Biochemist: The target is a GHMP kinase from Flavobacteriales.

Target sequence: MKEYYSHGKLLLSGEYIVLRGAKALAIPCKVGQSLKFTPQDTALLKWQSWDHNGQLWFSVIFSISDFEILNTDTPEMANRLAQILKQIRLQKNTFLNEKGGTVATQLEFDRHWGLGSSSTLISNLSQWSKTNPYLLLENSFGGSGYDIACATAKKPLVYQISNTVPEIEEVEFDPSFKSNLYFVNLNQKKNSSTAVQQFKNIVVSPEKVLQTSALTRQLIDAKTQSDFELYMMQHETLLGEILGLKTIKETHFQNFQGAIKSLGAWGGDFILASGNKNTPDYFKKKGFKVVVPYEEMVY

Starting minibinder: SLEDMSPEERLEYFQRYFNNFMFLIFLMFDDDDMTDEDFYELFKYVFGARLGEEAGDIFDAYFNGEISFSELMEKLAALQASL

This is the structural model for those sequences.
């Protein structure tokens, strides 16, 4: 029996602009996804994925010979998983080639929260197989192990793409005022395909890239809640200007006493709110039921 | 640094860090409605900004099946080295 675990992650700053070379801050979440493989003397791979309530939300049975789908409750997801498993087999031809078994995955967060249900699964598969299943292109090179250090990191990270490769720096980020910080789920599904189509046409000046990177560093280094809130609002305004969108505070939370920053560019799964002990009641009165204190979310 | 590596070492280094870049993309766009075309467009957006429009032509050739993955990595590494 083999078990793997990956923490969910959130980008707190630099969202989308990191694609143009800005520094982005990523934090690990206390919640994540586990993958448990139990090998069995069978030619079948039985896959079961369990949601945060302990309910089965996806199942498939594969043949291990070519990952043919023999039975599933969700054909679209099964096809996607089959493609991932085939990609692993292309990189490592011994992967499940003799015996199958049972896979159980367990999410510790609502899969619609955008905390990385797919990225934590891929990270677990990478740990299990010692390959890079994120590779969308055919990989005719055998043998190179996937470097999973950034995927499995348990500390805050600063990402920056220098030339064509990411540079990754572990940082200390533990604000003294974290008891006044909250993540609020907007209960709105963002569409990644739509976001990609919108962003691909946006020109980001080198000046705005540098401003984004400076704000990321300022958020990390902020000593007071007041300074942190200033940098949150400056980041939100800057990203709104780049994307041509109004901020979430302007559109939905005009009277909030504090700072609000969208996570993921223009509103979606979560926002970061800096306020006080009354902040949860503010959002609950507006009908937002998922308000997570920073200390309960961040690892 | 890249300047101190052999061509083979530089290609392996580039491929490894390319894979880590794809991890960042999946982290940022962690949604099951991403298509292969969406990933391709992001890739061109990022690498076009870094390596110039010639990088886009190289990726188009690979995506259209005109060159192999090995040829893609060699051409991108050569392009990076020329900058």
């Amino acid at each position: 029996m083999k078990e793997y675990y990956s923490h969910g992650k959130l980008l707190l700053s630099g969202e989308y602009i990191v694609l143009r070379g800005a520094k982005a801050l990523a934090i690990p979440c206390k919640v994540g996804q586990s993958l448990k493989f139990t090998p069995q003397d069978t030619a079948l791979l039985k896959w079961q994925s369990w949601d945060h309530n302990g309910q089965l939300w996806f199942s498939v049975i594969f043949s291990i010979s070519d990952f043919e789908i023999l039975n599933t409750d969700t054909p679209e997801m099964a096809n996607r998983l089959a493609q991932i498993l085939k990609q692993i087999r292309l990189q490592k031809n011994t992967f499940l080639n003799e015996k199958g078994g049972t896979v159980a995955t367990q999410l510790e967060f609502d899969r619609h929260w955008g905390l990385g249900s797919s990225s934590t699964l891929i990270s677990n598969l990478s740990q299990w197989s010692k390959t890079n299943p994120y590779l969308l292109l055919e990989n005719s090179f055998g043998g190179s192990g996937y470097d999973i250090a950034c995927a499995t990191a348990k500390k805050p990270l600063v990402y920056q793409i220098s030339n064509t490769v990411p540079e990754i720096e572990e940082v200390e980020f533990d604000p003294s005022f974290k008891s006044n910080l909250y993540f609020v789920n907007l209960n709105q599904k963002k569409n990644s395909s739509t976001a990609v189509q919108q962003f691909k046409n946006i020109v980001v000046s080198p000046e705005k890239v540098l401003q984004t990177s400076a704000l990321t560093r300022q958020l990390i280094d902020a000593k007071t809640q007041s300074d942190f809130e200033l940098y949150m609002m400056q980041h939100e305004t800057l990203l709104g200007e780049i994307l041509g969108l109004k901020t979430i505070k302007e559109t939905h939370f005009q009277n909030f006493q504090g700072a609000i920053k969208s996570l993921g560019a223009w509103g979606g799964d979560f926002i970061l709110a800096s306020g006080n002990k009354n902040t949860p009641d503010y959002f609950k009165k507006k009908g937002f039921k998922v308000v997570v204190p920073y200390e309960e979310m961040v690892y | 640094s890249l300047e101190d590596m052999s061509p083979e070492e530089r290609l392996e280094y580039f491929q490894r860090y390319f894979n880590n870049f794809m991890f960042l993309i999946f982290l940022m766009f962690d949604d099951d409605d991403m298509t292969d075309e969406d990933f391709y467009e992001l890739f061109k957006y990022v690498f076009g900004a870094r390596l110039g429009e010639e990088a886009g032509d190289i990726f188009d050739a690979y995506f259209n099946g005109e060159i192999s993955f090995s040829e893609l990595m060699e051409k991108l590494a050569a392009l990076q080295a020329s900058l």

Structural biologist: All structures and binding outcomes here are computed, not measured.

Biochemist: What does the binder mutation M22Y do to the strength of the complex?

Structural biologist: Nothing notable is predicted, so the starting design remains the reference, our best so far. In the binder's first helix, M22 rests against target Y134. Tyrosine keeps that contact and also reaches target L136, with no evident benefit.

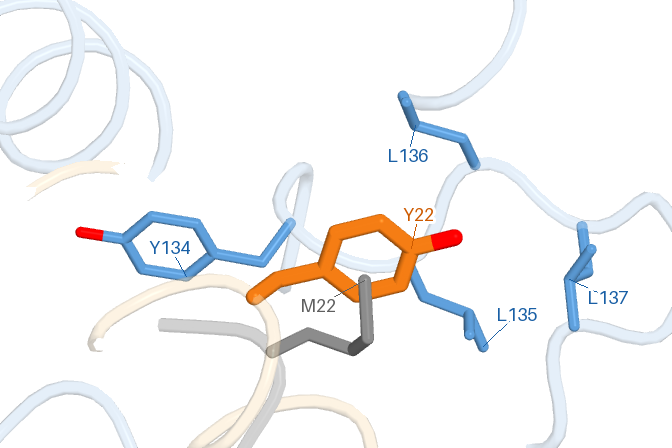
M22Y beside target Y134 and L136, with the old side chain gray, the new one orange and target residues blue. Each close-up shows one of several predicted models, with close polar atoms joined by dashes; only those that persist from model to model count as bonds in the text.

Biochemist: Is Y17F a tighter or a looser binder than the reference?

Structural biologist: Tighter, by prediction, and it becomes the reference. In helix 1, Y17 touches target P166, while phenylalanine touches both P166 and T164. Losing the hydroxyl may let the ring settle better against this loop. Binder Y13 and N19 also gain hydrogen bonds, to target T164 and the D147 backbone respectively.

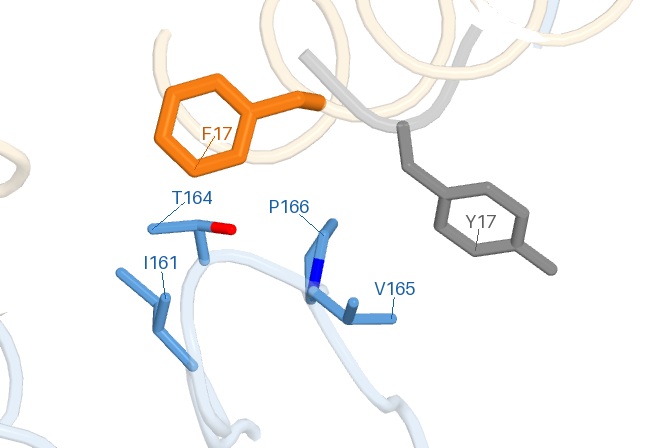
Y17F near target I161, T164, V165 and P166.

Biochemist: How does D31P+M34L compare with the reference?

Structural biologist: It probably matches it, so neither mutation is kept. Both lie in the loop after helix 1. Proline replaces the hydrogen bond from D31 to target S118 with simple packing, and leucine touches target S192 as methionine does. A salt bridge from binder E41 to target K200 disappears, without apparent net cost.

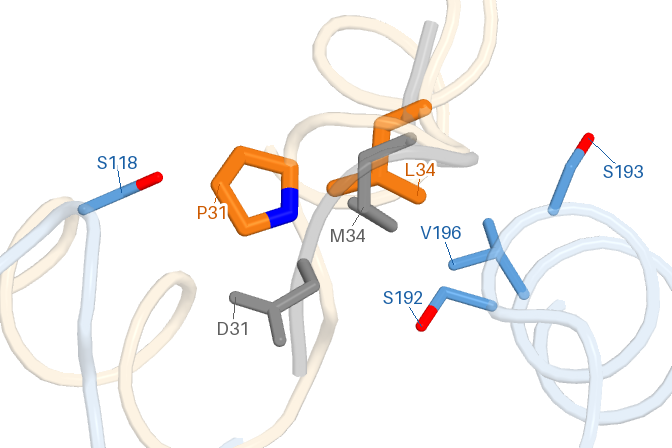
D31P+M34L near target S118 and S192, with the old binder laid onto the new pose.

Biochemist: Is the M28F+D33H version a better binder?

Structural biologist: No, it is predicted to be far poorer and is dropped. In the reference, M28 at the end of helix 1 nestles among target L11, E15, V18 and L19, and loop residue D33 hydrogen-bonds to target S192. The variant cannot be placed reliably, so its contacts are unknown. A rigid ring may crowd that hydrophobic patch, or histidine may disrupt the bonding to S192.

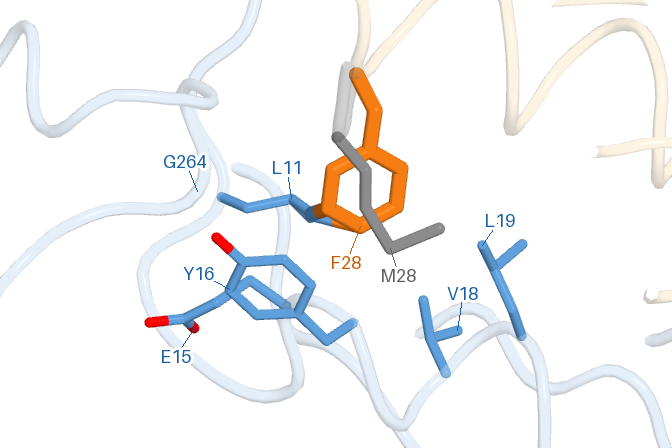
M28F among target L11, E15, Y16, V18 and L19.

Biochemist: Briefly, what about N20T+M28I+A49L and binding?

Structural biologist: Predicted binding improves, making this the reference. The binder shifts on the target. In helix 1, position 20 trades target Y159 and I168 for I161 and P166, while I28 keeps target L11 and L19 but gives up methionine's other contacts. In helix 2, L49 meets target R20 as alanine does, perhaps covering more of its aliphatic stem. No mutation can be credited alone.

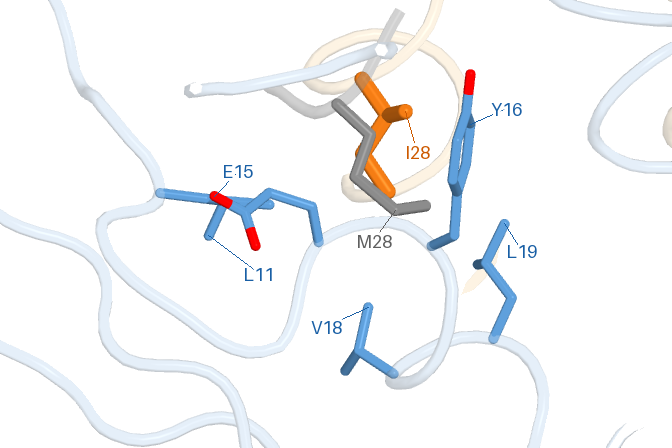
M28I with target L11, E15, Y16, V18 and L19.

Biochemist: Is M34L+D38E+Y40Q an improvement or a regression?

Structural biologist: A predicted regression, so the reference stands. In the binder's loop, leucine loses methionine's contact with target V196, and neighbouring D33 lets go of target S192. In helix 2, E38 gains a hydrogen bond to target S193, while position 40 has no stable contact either way. The loop's losses may outweigh the new bond.

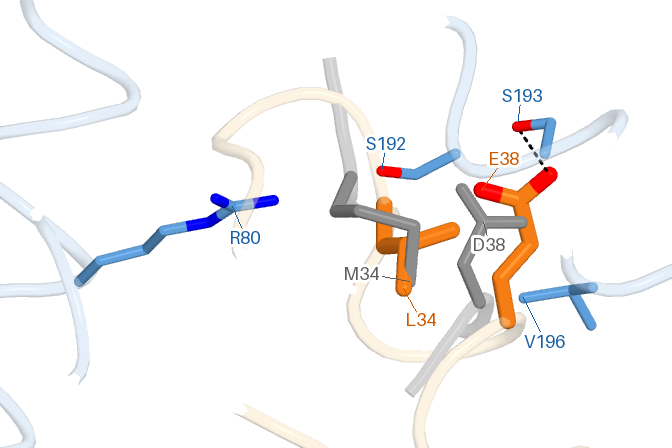
M34L+D38E near target R80, S192, S193 and V196.

Biochemist: What does F17I+F21V+F69Y do to the strength of the complex?

Structural biologist: Nothing notable in the predictions, and the reference is unchanged. In helix 1, position 17 moves from target I161 to P166, and the smaller V21 keeps target I161 but loses L19. In helix 4, Y69 sits against target L135, which phenylalanine only grazes. Gains and losses may cancel.

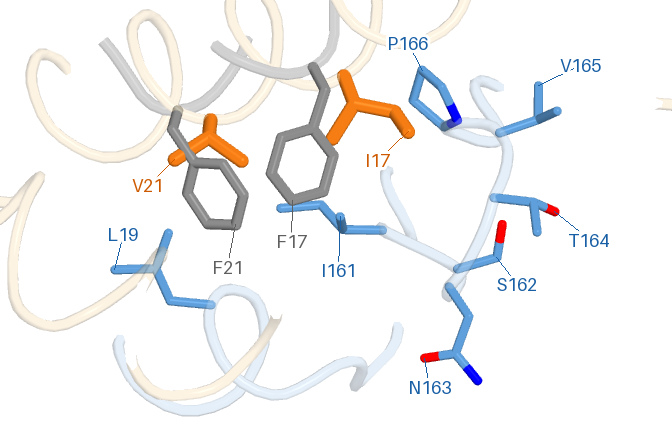
F17I+F21V near target L19, I161 and P166.

Biochemist: Is D31P alone tighter or looser than the reference?

Structural biologist: Looser, as modelled, so this step is discarded. D31 only brushes the target, whereas P31 touches target S118 and makes a backbone hydrogen bond to R80. However, binder D30 loses its hydrogen bonds to target S117 and S118. Proline restricts the backbone and, in this pose, may pull its neighbour out of position.

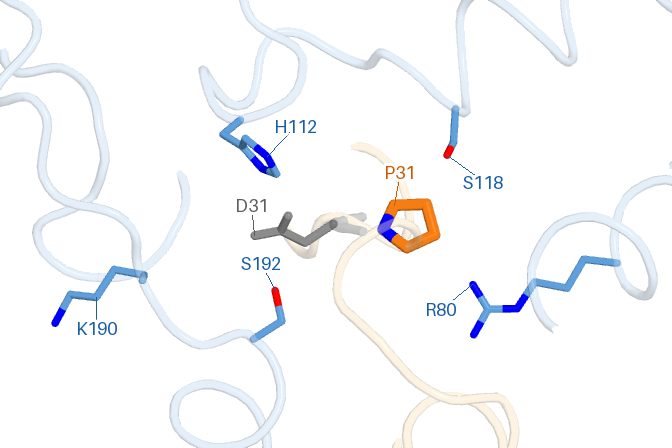
D31P with target R80, H112, S118, K190 and S192.

Biochemist: How would you rate L27T+M73Y against the reference?

Structural biologist: It probably underperforms, and is set aside. L27 in helix 1 lies against target K9 and L11, but the shorter, more polar threonine reaches only L11. Binder I25 also loses target L19. Y73 in helix 4 gains a contact with target L135, apparently too little to offset the thinner packing along helix 1.

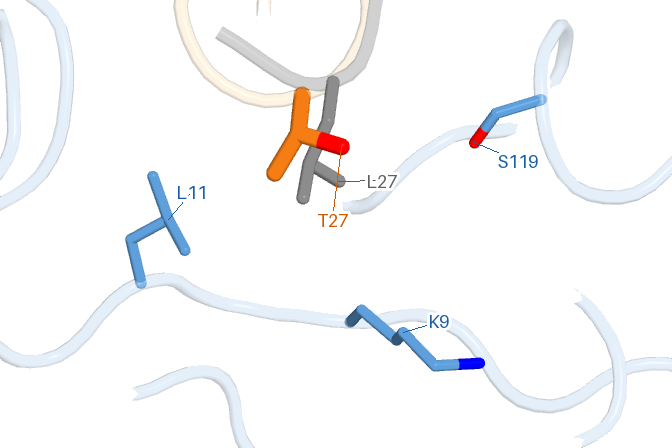
L27T beside target K9, L11 and S119.

Biochemist: Does M22I+M34T+V46M make a better binder?

Structural biologist: No, a poorer one is predicted, so the reference stays. I22 loses methionine's hold on target Y134. T34 hydrogen-bonds to target S192 but gives up target V196 and the backbone bond to R80. In helix 2, M46 keeps target F199 and adds L19. Shortening either original methionine could account for the decline.

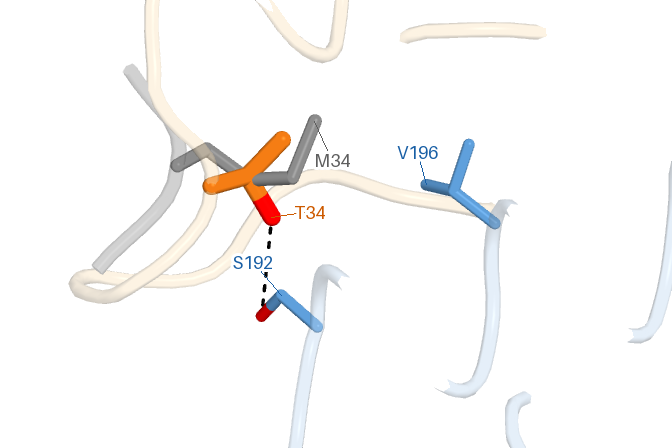
M34T near target S192 and V196.

Biochemist: In brief, how does M34L alone affect binding?

Structural biologist: It impairs predicted binding and is not kept. Leucine retains target R80 and S192 but again loses V196, and contacts from binder D30, D32 and R50 slip too. Methionine's reach seems useful in this pose. In the earlier reference, M34 lacks the V196 contact, which may be why D31P+M34L is tolerated there.

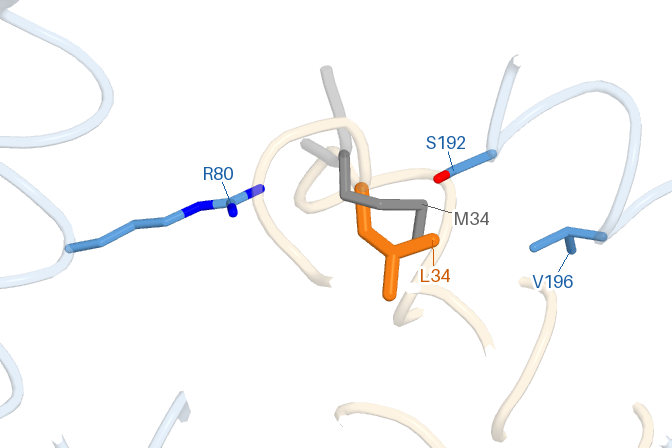
M34L near target R80, S192 and V196.

Biochemist: For binding, is L27F+R50V an improvement or a regression?

Structural biologist: A large predicted regression, so both are dropped. F27 keeps target K9 and L11 and adds L10. In helix 2, R50 hydrogen-bonds to the target backbone at L19, I161 and S162. Valine's side chain cannot do that, and merely skims target T164. Losing those bonds is a plausible cause, though crowding by F27 could contribute.

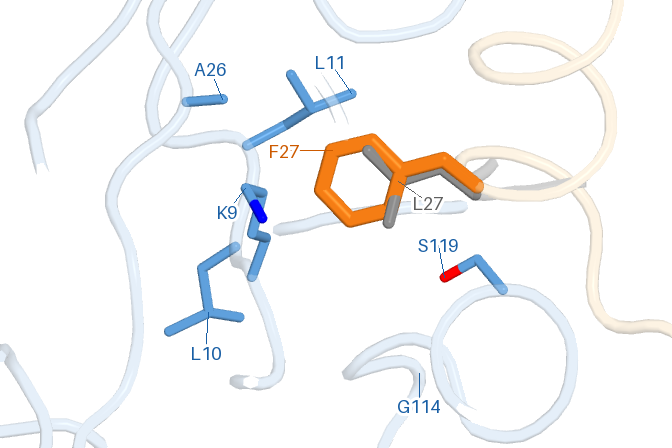
L27F with target K9, L10, L11 and S119.

Biochemist: What does D31P+F39K do to the strength of the complex?

Structural biologist: It is predicted to strengthen it, and becomes the reference. The pose shifts: P31 now meets target G143, binder F23 gains target G145 and Y146, and binder N19 gains target Y134. In helix 2, F39 has no lasting contact, and K39 sits near target R80, a like-charge pairing that does not explain a gain. Since D31P alone fares worse, the benefit seems to need K39, perhaps through the altered pose.

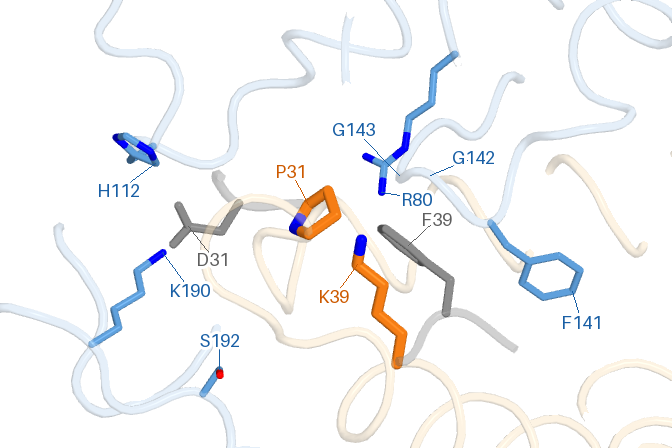
D31P+F39K with target R80, F141, G142 and G143.

Biochemist: Relative to that reference, is F59R tighter or looser?

Structural biologist: Far looser, by prediction, so F59 stays. From helix 3, it presses against target F141, whereas arginine finds no stable partner. Binder F43, Y62, F63, F69 and L72 also surround that ring in the reference, so the mutation probably disrupts a hydrophobic pocket by introducing a charge.

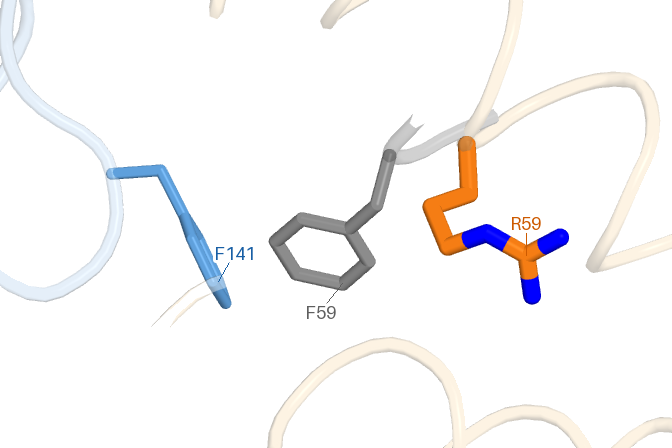
F59R beside target F141.

Biochemist: How does F23Y+K39L+R50K measure up?

Structural biologist: It probably matches the reference, which is retained. In helix 1, Y23 hydrogen-bonds to target K9 and keeps S119 and Y159, but loses G145, Y146 and C150. L39 replaces the like-charge pairing with packing against target R80. K50 still bonds to the target backbone, at I161 and N163 instead of R20 and I161. These exchanges may balance out.

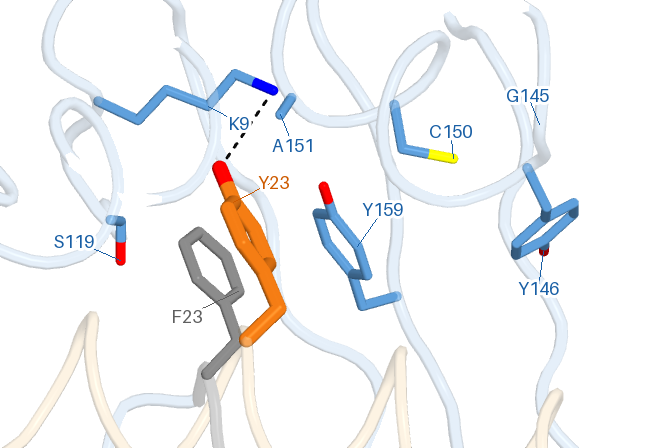
F23Y among target K9, S119, G145, Y146, C150 and Y159.

Biochemist: Is the L49N version a better binder?

Structural biologist: No, it is expected to be poorer, and leucine stays. L49 lies along target R20, which asparagine hardly reaches, and binder V46 loses target F199. A nonpolar side chain seems to suit the arginine's hydrocarbon stem better than a short amide does.

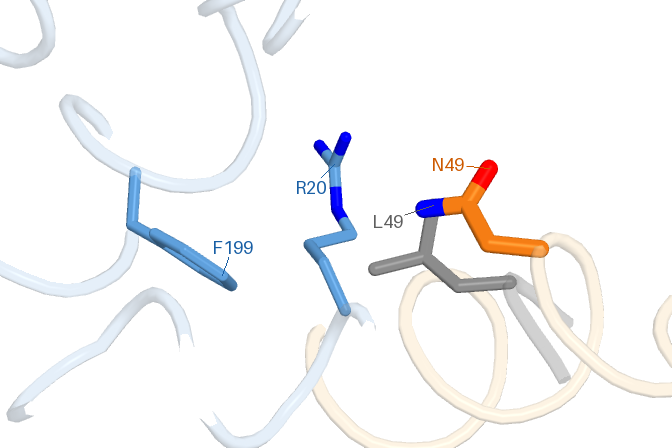
L49N near target R20 and F199.

Biochemist: Which design comes out best overall?

Structural biologist: The one carrying Y17F+N20T+M28I+D31P+F39K+A49L. It is predicted to bind far better than the start, with a confidently modelled interface.

Final sequence: SLEDMSPEERLEYFQRFFNTFMFLIFLIFDPDDMTDEDKYELFKYVFGLRLGEEAGDIFDAYFNGEISFSELMEKLAALQASL

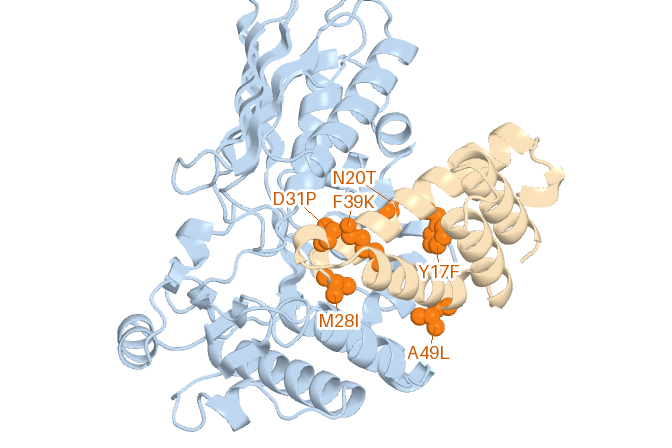
The whole final complex, with the target pale blue, the binder pale orange and side chains that differ from the start as orange spheres.

Biochemist: So what does this target want from a binder?

Structural biologist: The predictions favor a largely hydrophobic face on helix 1. Binder F17 and F21 cover target I161, binder F23 fits against target G145, Y146 and Y159, and the aliphatic L27 and I28 together cover target L11 and L19. Within that face, the small, polar T20 hydrogen-bonds to target D147.

On helix 2, they favor a nonpolar residue at 49 against target R20, and a long hydrogen-bond donor at 50, arginine or possibly lysine, for the target backbone around I161. Target F141 is best met by an aromatic pocket that includes binder F59. Preferences in the binder's loop depend on context: methionine beats leucine at 34 when it reaches target V196, and P31 is favored only alongside K39.

The clearest things to avoid are arginine at 59 and a short polar residue at 49. Phenylalanine at 28, histidine at 33, threonine or phenylalanine at 27, and valine at 50 are also suspect, though each appears only in combination with another mutation.